User: How can an antibody cover the exposed hydrophobic side chains of a helix and neighbouring strands while satisfying the polar groups around them? That is the problem at this site on a NIL domain-containing protein from Chloroflexota.

Target: MVLERRVRLTYPQHLLSQPLLYRLIRQFDLQTNILEAHVTAQEGWLVLAVRGEQERVLQGLKWLEEQGVQVKVLSEEEP

Starting antibody Fv: VH: EVKLLESGPGLVAPSESLSITCTISGFSLTNNHLSWIRQPPGKGLEWLGVIDEDGSTDFNSLFKSRLSITRDNSKSQVFLEMDSLQTDDTAMYYCAKSNSIIGFGYWGQGTSVTVSS VL: EIVMTQSPKFMSTSIGDRVNITCKATQNLIFFITWYQQKPGQSPQALIFLGSFILTGVPARFTGSGSGTDFTLTINNVKSEDLADYFCLQEAPYPYTFGSGTKLEIK

Predicted complex (target, then binder):
Amino acid sequence: MVLERRVRLTYPQHLLSQPLLYRLIRQFDLQTNILEAHVTAQEGWLVLAVRGEQERVLQGLKWLEEQGVQVKVLSEEEP
Amino acid sequence: EVKLLESGPGLVAPSESLSITCTISGFSLTNNHLSWIRQPPGKGLEWLGVIDEDGSTDFNSLFKSRLSITRDNSKSQVFLEMDSLQTDDTAMYYCAKSNSIIGFGYWGQGTSVTVSS
Amino acid sequence: EIVMTQSPKFMSTSIGDRVNITCKATQNLIFFITWYQQKPGQSPQALIFLGSFILTGVPARFTGSGSGTDFTLTINNVKSEDLADYFCLQEAPYPYTFGSGTKLEIK
């Protein structure tokens, strides 16, 4: 079953240098579309649509939280 | 404010070694990757290598046998060492801060190194 | 090692023109590519990150597009200050690799 989630990922400063998004996509076989991005020297957040097999999407988002990324699922804004 | 500044010898004789220091401020080496990149005159950019937040390094395979990257966190400095220089190692040498979102967002001004007898 | 094939090497254009610069990768980058501008005598500066997102302070006439292995930097309504070299960088796996560069001249 294919799942798509729109999420906000907020990185604490110590995680900005790590390739967590690349690892997420490759490790969980996900399709991602980046909708918004904000990066400074001290913080970074992304809004993305994450699509894939349901268990892999859920496992990937949980894996991000386990790495220390704040993951917030956003309500759908599109029909 | 993020700043990076390279300091090197300027002139190096062929077959000798190069040592360049990158002094940083506005960020911590233990939270960031720092890369070395060079640009021969009138040519493109060559990524040389990186030191990660835990002190691990990775290198461009073309240069791996001649390169060493080390750091001193207490001095906020990263060091590039390159052995057996030849004239085609003449280049501008940069250090750059990367993050996983924007790539190399902050670069030093570079230091020019000429390899000549 | 991922090879980035950038074209054209040189481009001469007029103010107001639209310019396309392309990079092709030997492996799927997804969208992990950054575009840089290097004006004469300066360090490179990032323009576009994650394939299509413009950095703060970069004019809106710069756009990035593509995904996978084929990527394009587009400069709309070229201005005289756009005289520079332009580079792509793949930032997926180490070793990071740059495209060979494009020199943009303004007629």
């Amino acid at each position: 079953m294919v799942l798509e989630r729109r999420v906000r990922l907020t990185y604490p400063q110590h995680l900005l240098s790590q390739p967590l998004l690349y690892r997420l996509i490759r490790q969980f076989d996900l399709q991602t579309n980046i909708l918004e991005a904000h990066v400074t020297a001290q913080e970074g957040w992304l809004v993305l649509a994450v699509r894939g097999e349901q268990e892999r999407v859920l496992q990937g988002l949980k894996w991000l939280e386990e790495q220390g990324v704040q993951v917030k699922v956003l309500s759908e804004e599109e029909p | 404010e993020v700043k990076l500044l390279e300091s090197g010898p300027g002139l190096v004789a062929p077959s000798e070694s190069l040592s360049i220091t990158c002094t940083i401020s506005g960020f911590s080496l233990t939270n960031n990757h720092l890369s070395w990149i060079r640009q021969p005159p009138g040519k493109g950019l060559e990524w040389l290598g990186v030191i990660d937040e835990d002190g691990s390094t990775d290198f461009n395979s073309l240069f791996k046998s001649r390169l060493s990257i080390t750091r001193d966190n207490s001095k906020s400095q990263v060091f590039l060492e390159m052995d057996s220089l030849q004239t085609d190692d003449t280049a501008m040498y940069y250090c750059a801060k990367s993050n996983s979102i924007i790539g190399f967002g902050y670069w030093g001004q570079g230091t020019s190194v000429t390899v000549s007898s | 090692e991922i090879v980035m094939t950038q074209s054209p090497k040189f481009m001469s254009t007029s103010i107001g023109d639209r310019v396309n610069i392309t990079c092709k990768a030997t492996q799927n980058l997804i969208f992990f590519i950054t575009w840089y501008q290097q004006k004469p005598g300066q360090s490179p500066q990032a323009l576009i990150f994650l394939g299509s997102f413009i950095l703060t302070g970069v004019p809106a006439r710069f756009t990035g597009s593509g995904s996978g292995t084929d990527f394009t930097l587009t400069i709309n309504n070229v201005k005289s200050e756009d005289l520079a070299d332009y580079f792509c960088l793949q930032e997926a796996p180490y070793p990071y690799t740059f495209g060979s560069g494009t020199k943009l001249e303004i007629k």

Advisor: It takes a match in both shape and hydrogen bonding. All structures and outcomes here are computed, not measured. Each candidate is built on and compared with the incumbent, the best design so far, and numbering runs sequentially along each chain.

User: Light-chain F32 rests against target L21, Y22 and I25. Will the target be bound less tightly after F32W?

Advisor: Yes, far less tightly, by prediction. No reliable complex emerges, so the new contacts are unknown. Tryptophan may be too bulky against this helix.

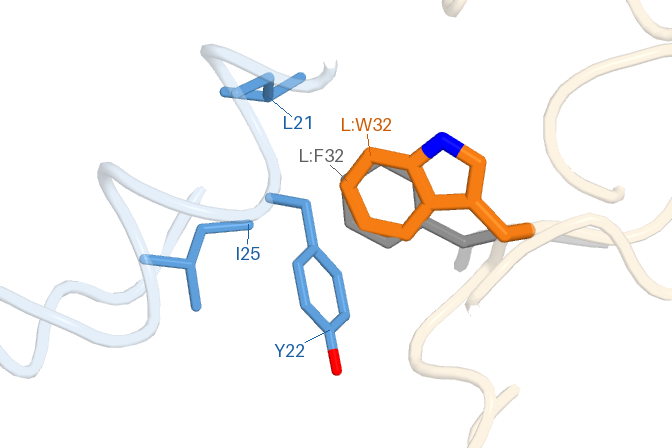
Light-chain F32W beside target L21, Y22 and I25, with the old side chain gray, the new one orange and target residues blue. These views use one predicted model apiece and draw its polar contacts as dashes; a bond that most other predictions lack is treated as absent in the text.

User: Light-chain L50 touches target I34, while light-chain F32 lies on that helix. Is F32Y+L50Y worth it?

Advisor: Probably not; binding is predicted to fall sharply, and the antibody's placement becomes uncertain. Both mutations add bulk and a hydroxyl at hydrophobic contacts, so either could be responsible.

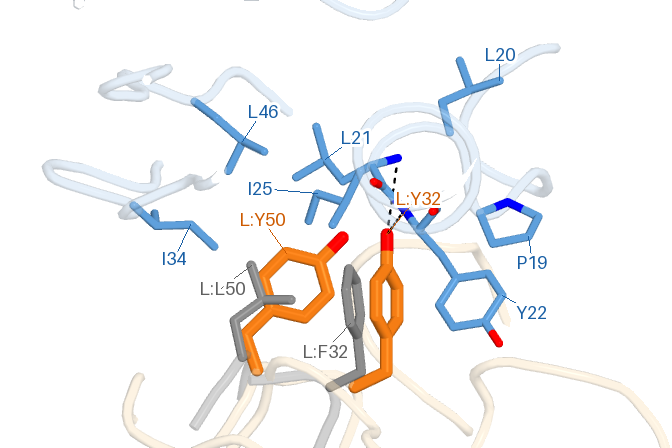
Light-chain F32Y+L50Y near target L21, Y22, I25 and I34.

User: Light-chain F31 contacts target L21, I25, T32 and I34. Is F31W a gain-of-affinity mutation?

Advisor: No, predicted affinity drops steeply, with no dependable structure to inspect. A fused double ring may not fit between helix and strand.

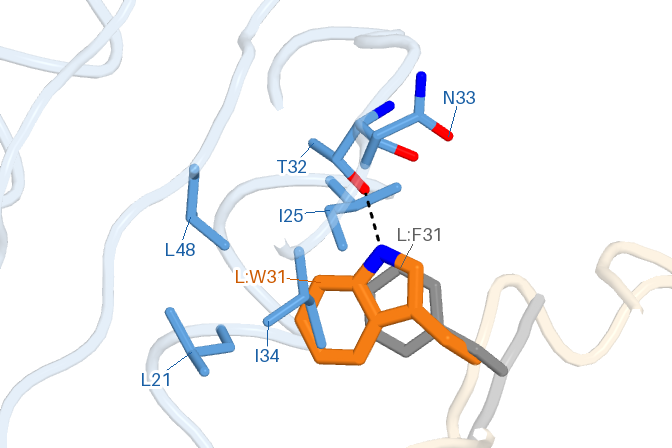
Light-chain F31W among target L21, I25, T32 and I34.

User: Light-chain F53 lies along target I34, L35, E36 and A37. What's the likely effect of changing it together with that same light-chain F31, as F31R+F53Y?

Advisor: Likely a large loss in binding. The pose is unresolved. Placing arginine's charge among hydrophobic residues could be costly, but its effect cannot be separated from the tyrosine's.

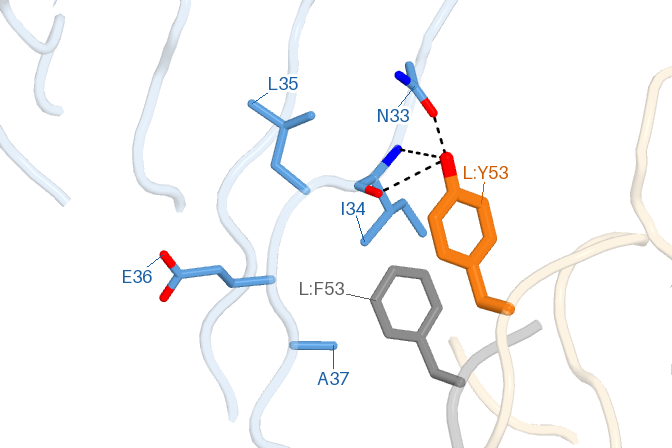
Light-chain F53Y along target I34, L35, E36 and A37.

User: Heavy-chain N31 touches target H14, and heavy-chain H33 sits against target S17, hydrogen-bonding to its backbone. N31D+H33Y: good idea or bad idea for binding?

Advisor: Good idea: predicted affinity rises greatly, and this candidate becomes the incumbent. The aspartate stays on target H14. The tyrosine contacts target S17 and Q18, and its own backbone hydrogen-bonds to S17. Heavy-chain N99 and S100 lose their packing against target L16 and Q18, respectively. Broader ring coverage or a favorable aspartate-histidine pairing may outweigh that, though neither mutation is isolated.

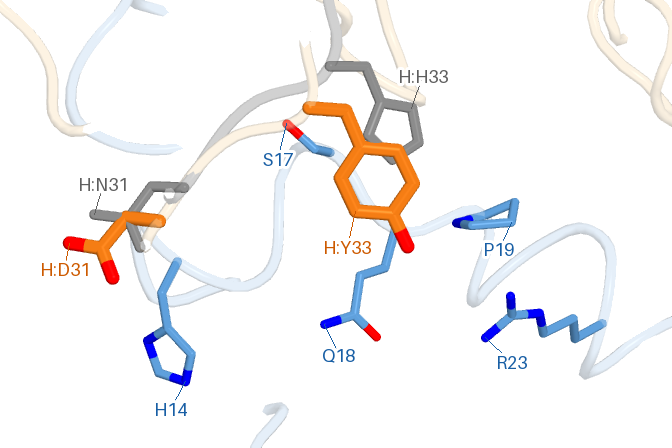
Heavy-chain N31D+H33Y beside target H14, S17 and Q18.

User: Heavy-chain N99 now only grazes target L16, S17 and V39, and light-chain A92 touches target Y22. Will the target be bound less tightly after heavy-chain N99D + light-chain A92L?

Advisor: Yes, weaker binding is expected. The aspartate skims target L16 and S17, the leucine stays on target Y22, and heavy-chain S100 gains packing against target S17 and Q18. These contacts don't explain the loss.

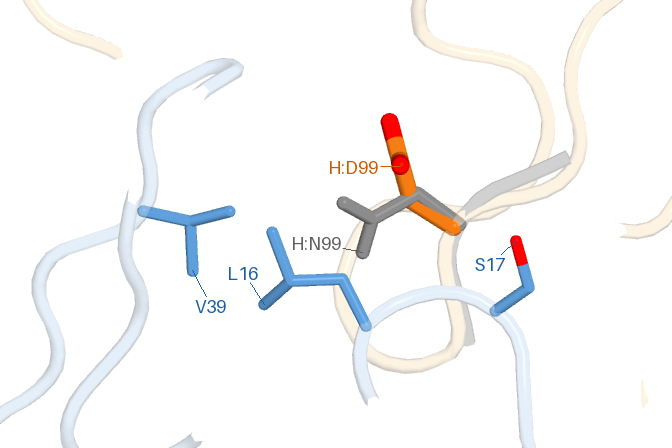
Heavy-chain N99D near target L16, S17 and V39.

User: I'm thinking about light-chain L50I, where leucine meets target I34. Worth it?

Advisor: Probably not; binding is predicted to fall. Isoleucine still reaches target I34, so the cause may be subtle, perhaps a poorer fit from branching nearer the backbone.

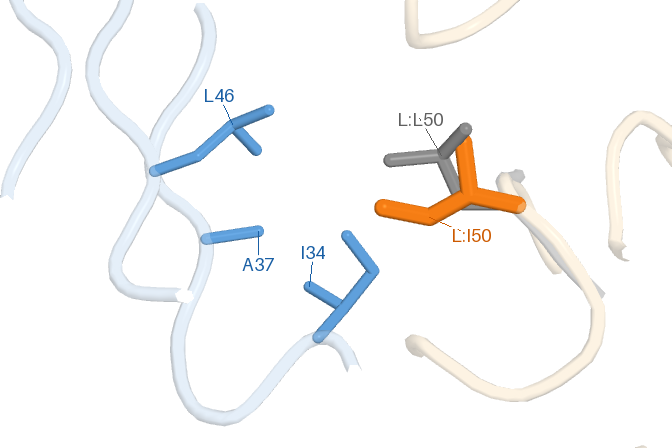
Light-chain L50I near target I34, A37 and L46.

User: Heavy-chain Y33 covers target S17 and Q18, while heavy-chain N99 brushes target L16, S17 and V39. Does Y33H+N99M gain affinity?

Advisor: No, it reduces predicted affinity. Methionine settles against target L16 and light-chain F49 reaches target V39, but the restored histidine hardly meets target S17. Heavy-chain D31 also leaves target H14, and the backbone of heavy-chain S98 loses its hydrogen bond to target S17. The added hydrophobic contact apparently cannot repay a looser hold on this polar patch.

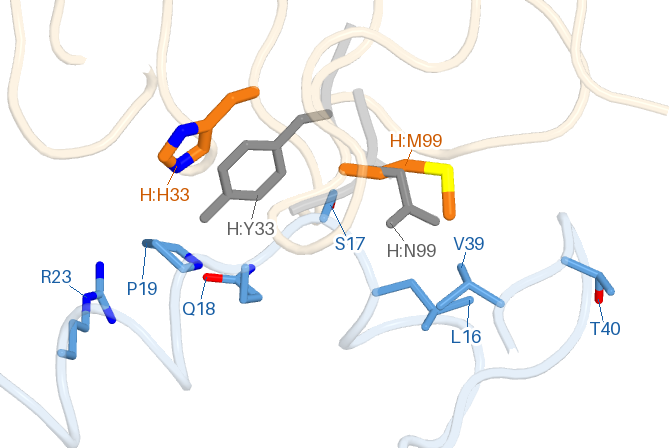
Heavy-chain Y33H+N99M around target L16, S17, Q18 and V39.

User: Light-chain F32 still contacts target L21, Y22 and I25. What's the likely effect of F32W on the present incumbent?

Advisor: Likely a large loss in binding again, with no trustworthy pose. The heavy-chain changes seem not to relieve the suspected crowding.

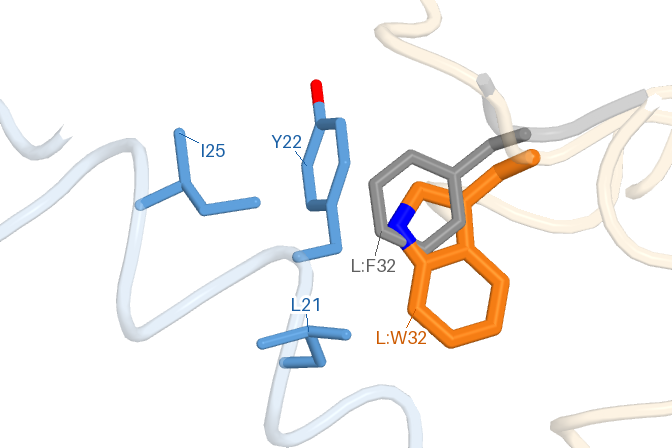
Light-chain F32W beside target L21, Y22 and I25.

User: Heavy-chain I101, in CDR-H3, touches target Y11 and V39. Is I101F a good or bad idea?

Advisor: Good idea: computed affinity rises, making this the incumbent. Phenylalanine keeps both contacts and extends to target G44 and L46, while light-chain F49 picks up target V39. The ring probably fills hydrophobic space that isoleucine leaves open.

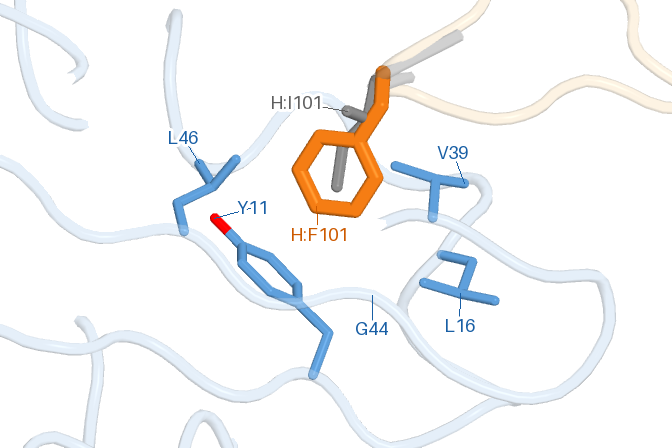
Heavy-chain I101F among target Y11, V39, G44 and L46.

User: Light-chain A92 rests on target Y22, which light-chain P93 only brushes. Will the target be bound less tightly after A92L+P93E?

Advisor: Yes, much weaker binding is predicted, and no credible arrangement emerges. Leucine appears in an earlier losing pair too, but removing proline could also loosen CDR-L3, so the cause stays open.

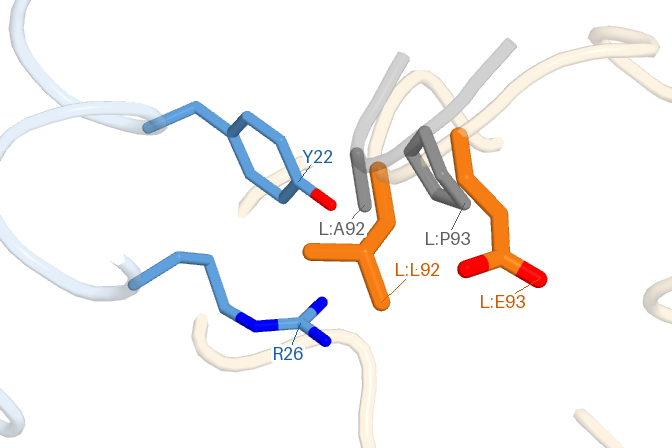
Light-chain A92L+P93E near target Y22 and R26.

User: Heavy-chain Y33 now covers target S17, Q18 and P19, and heavy-chain F101 meets target Y11, V39, G44 and L46. Is Y33R+F101S worth it?

Advisor: Probably not; predicted binding falls steeply, and the new contacts cannot be assigned. Losing both rings plausibly removes much of the heavy chain's packing.

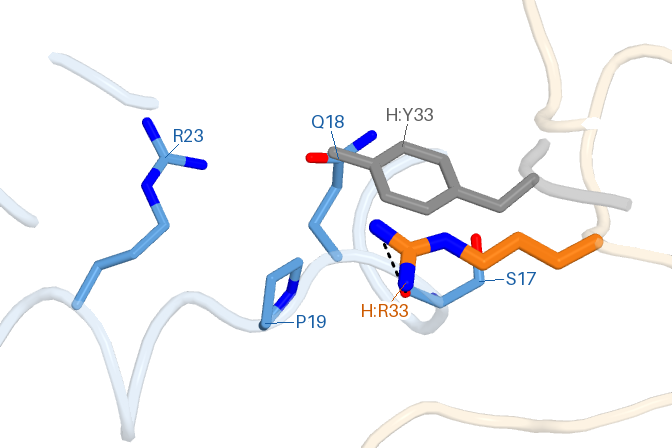
Heavy-chain Y33R near target S17, Q18, P19 and R23.

User: Light-chain F49, a framework residue, touches target A37 and V39. Is F49Y a gain-of-affinity mutation?

Advisor: No, predicted affinity is about the same, so the incumbent stays. Tyrosine keeps those contacts and hydrogen-bonds to the backbone of target A37. That bond may only repay the cost of stripping water from its partners.

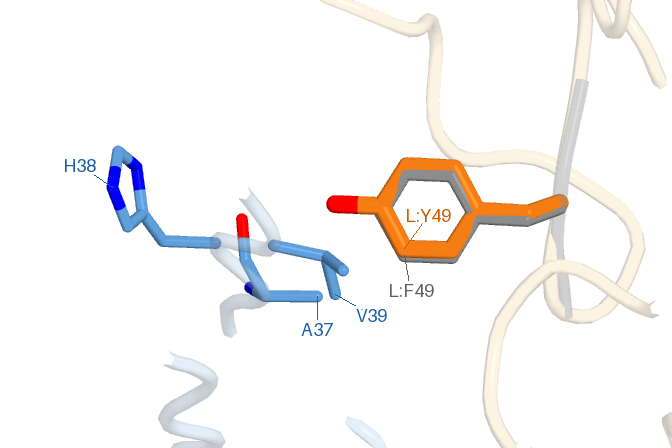
Light-chain F49Y beside target A37, H38 and V39.

User: With heavy-chain Y33 on target S17, Q18 and P19, and light-chain A92 on target Y22, what's the likely effect of Y33L+A92M?

Advisor: Likely a large loss in binding. Leucine retains only target S17, without the hydrogen bond. Methionine stays on target Y22, and light-chain F31 loses target T32. Reduced coverage of the target loop may matter, though methionine could contribute.

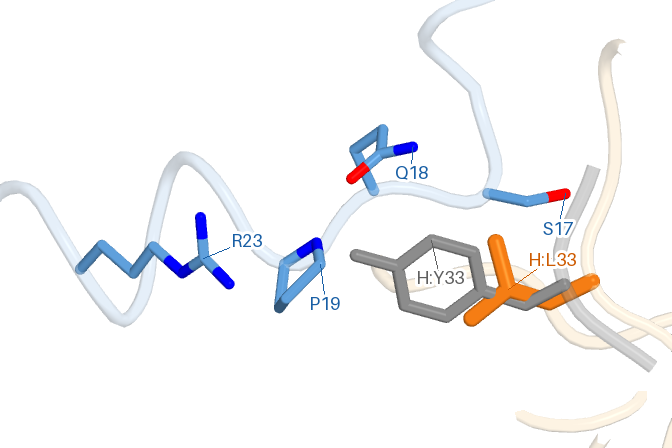
Heavy-chain Y33L near target S17, Q18 and P19.

User: Heavy-chain S100 hydrogen-bonds backbone to backbone with target L16, and through its hydroxyl to the backbones of target L16 and Q18. Light-chain L50 touches target I34. Heavy-chain S100P + light-chain L50I: good or bad idea?

Advisor: Bad idea; modelled binding drops sharply. Proline touches target L16, S17 and Q18 but has neither an amide hydrogen nor a hydroxyl to donate bonds. Heavy-chain Y33 also loses its bond to target S17, while isoleucine remains on target I34. L50I alone costs less on an earlier incumbent, suggesting that proline adds damage.

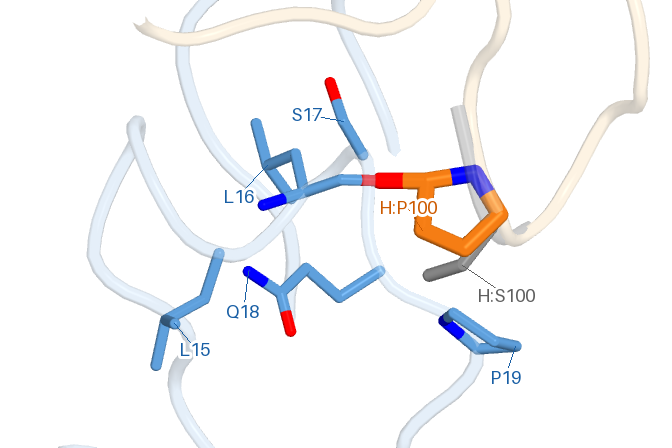
Heavy-chain S100P beside target L16, S17 and Q18.

User: Light-chain F31 now contacts target L21, T32 and I34. Will the target be bound less tightly after F31Y?

Advisor: No, more tightly, by prediction, and this candidate becomes the incumbent. Tyrosine keeps those contacts and hydrogen-bonds to target T32. New bonds also link heavy-chain N99 to the backbone of target T40 and heavy-chain Y106 to target Q42, while light-chain P93 settles against target Y22. Unlike tryptophan or arginine, tyrosine probably preserves the original ring's fit while reaching a polar partner.

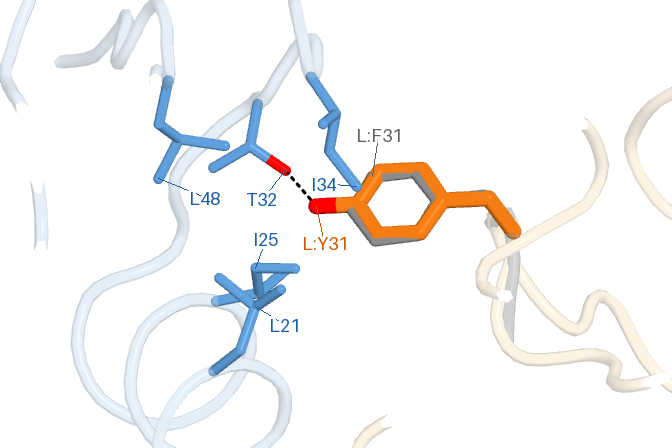
Light-chain F31Y among target L21, T32 and I34.

User: Which design is best overall?

Advisor: The one carrying heavy-chain N31D+H33Y+I101F and light-chain F31Y. It is predicted to bind far better than the start, with a confidently modelled interface.

Final sequences: VH: EVKLLESGPGLVAPSESLSITCTISGFSLTDNYLSWIRQPPGKGLEWLGVIDEDGSTDFNSLFKSRLSITRDNSKSQVFLEMDSLQTDDTAMYYCAKSNSFIGFGYWGQGTSVTVSS VL: EIVMTQSPKFMSTSIGDRVNITCKATQNLIYFITWYQQKPGQSPQALIFLGSFILTGVPARFTGSGSGTDFTLTINNVKSEDLADYFCLQEAPYPYTFGSGTKLEIK

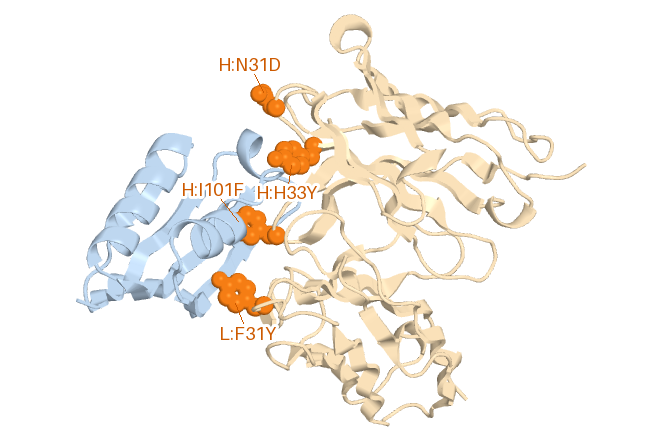
The final complex, with the target pale blue, the binder pale orange and side chains that differ from the start as orange spheres.

User: What does this target want from a binder?

Advisor: The predictions favor single aromatic rings on its hydrophobic surfaces: heavy-chain F101 against target Y11, V39 and L46, light-chain F32 on the helix, and light-chain Y31 where its hydroxyl can reach target T32. Light-chain F49, L50 and F53 cover the strand from target I34 to V39, with tyrosine an equal alternative at light-chain 49.

Around target H14 to P19, they favor heavy-chain D31 and Y33 together, plus heavy-chain S100 to bond with the target backbone.

They disfavor tryptophan at light-chain 31 or 32 and isoleucine at light-chain 50. On evidence from paired mutations only, they also caution against enlarging light-chain A92, putting charge at light-chain 31, or replacing heavy-chain Y33, N99 or S100.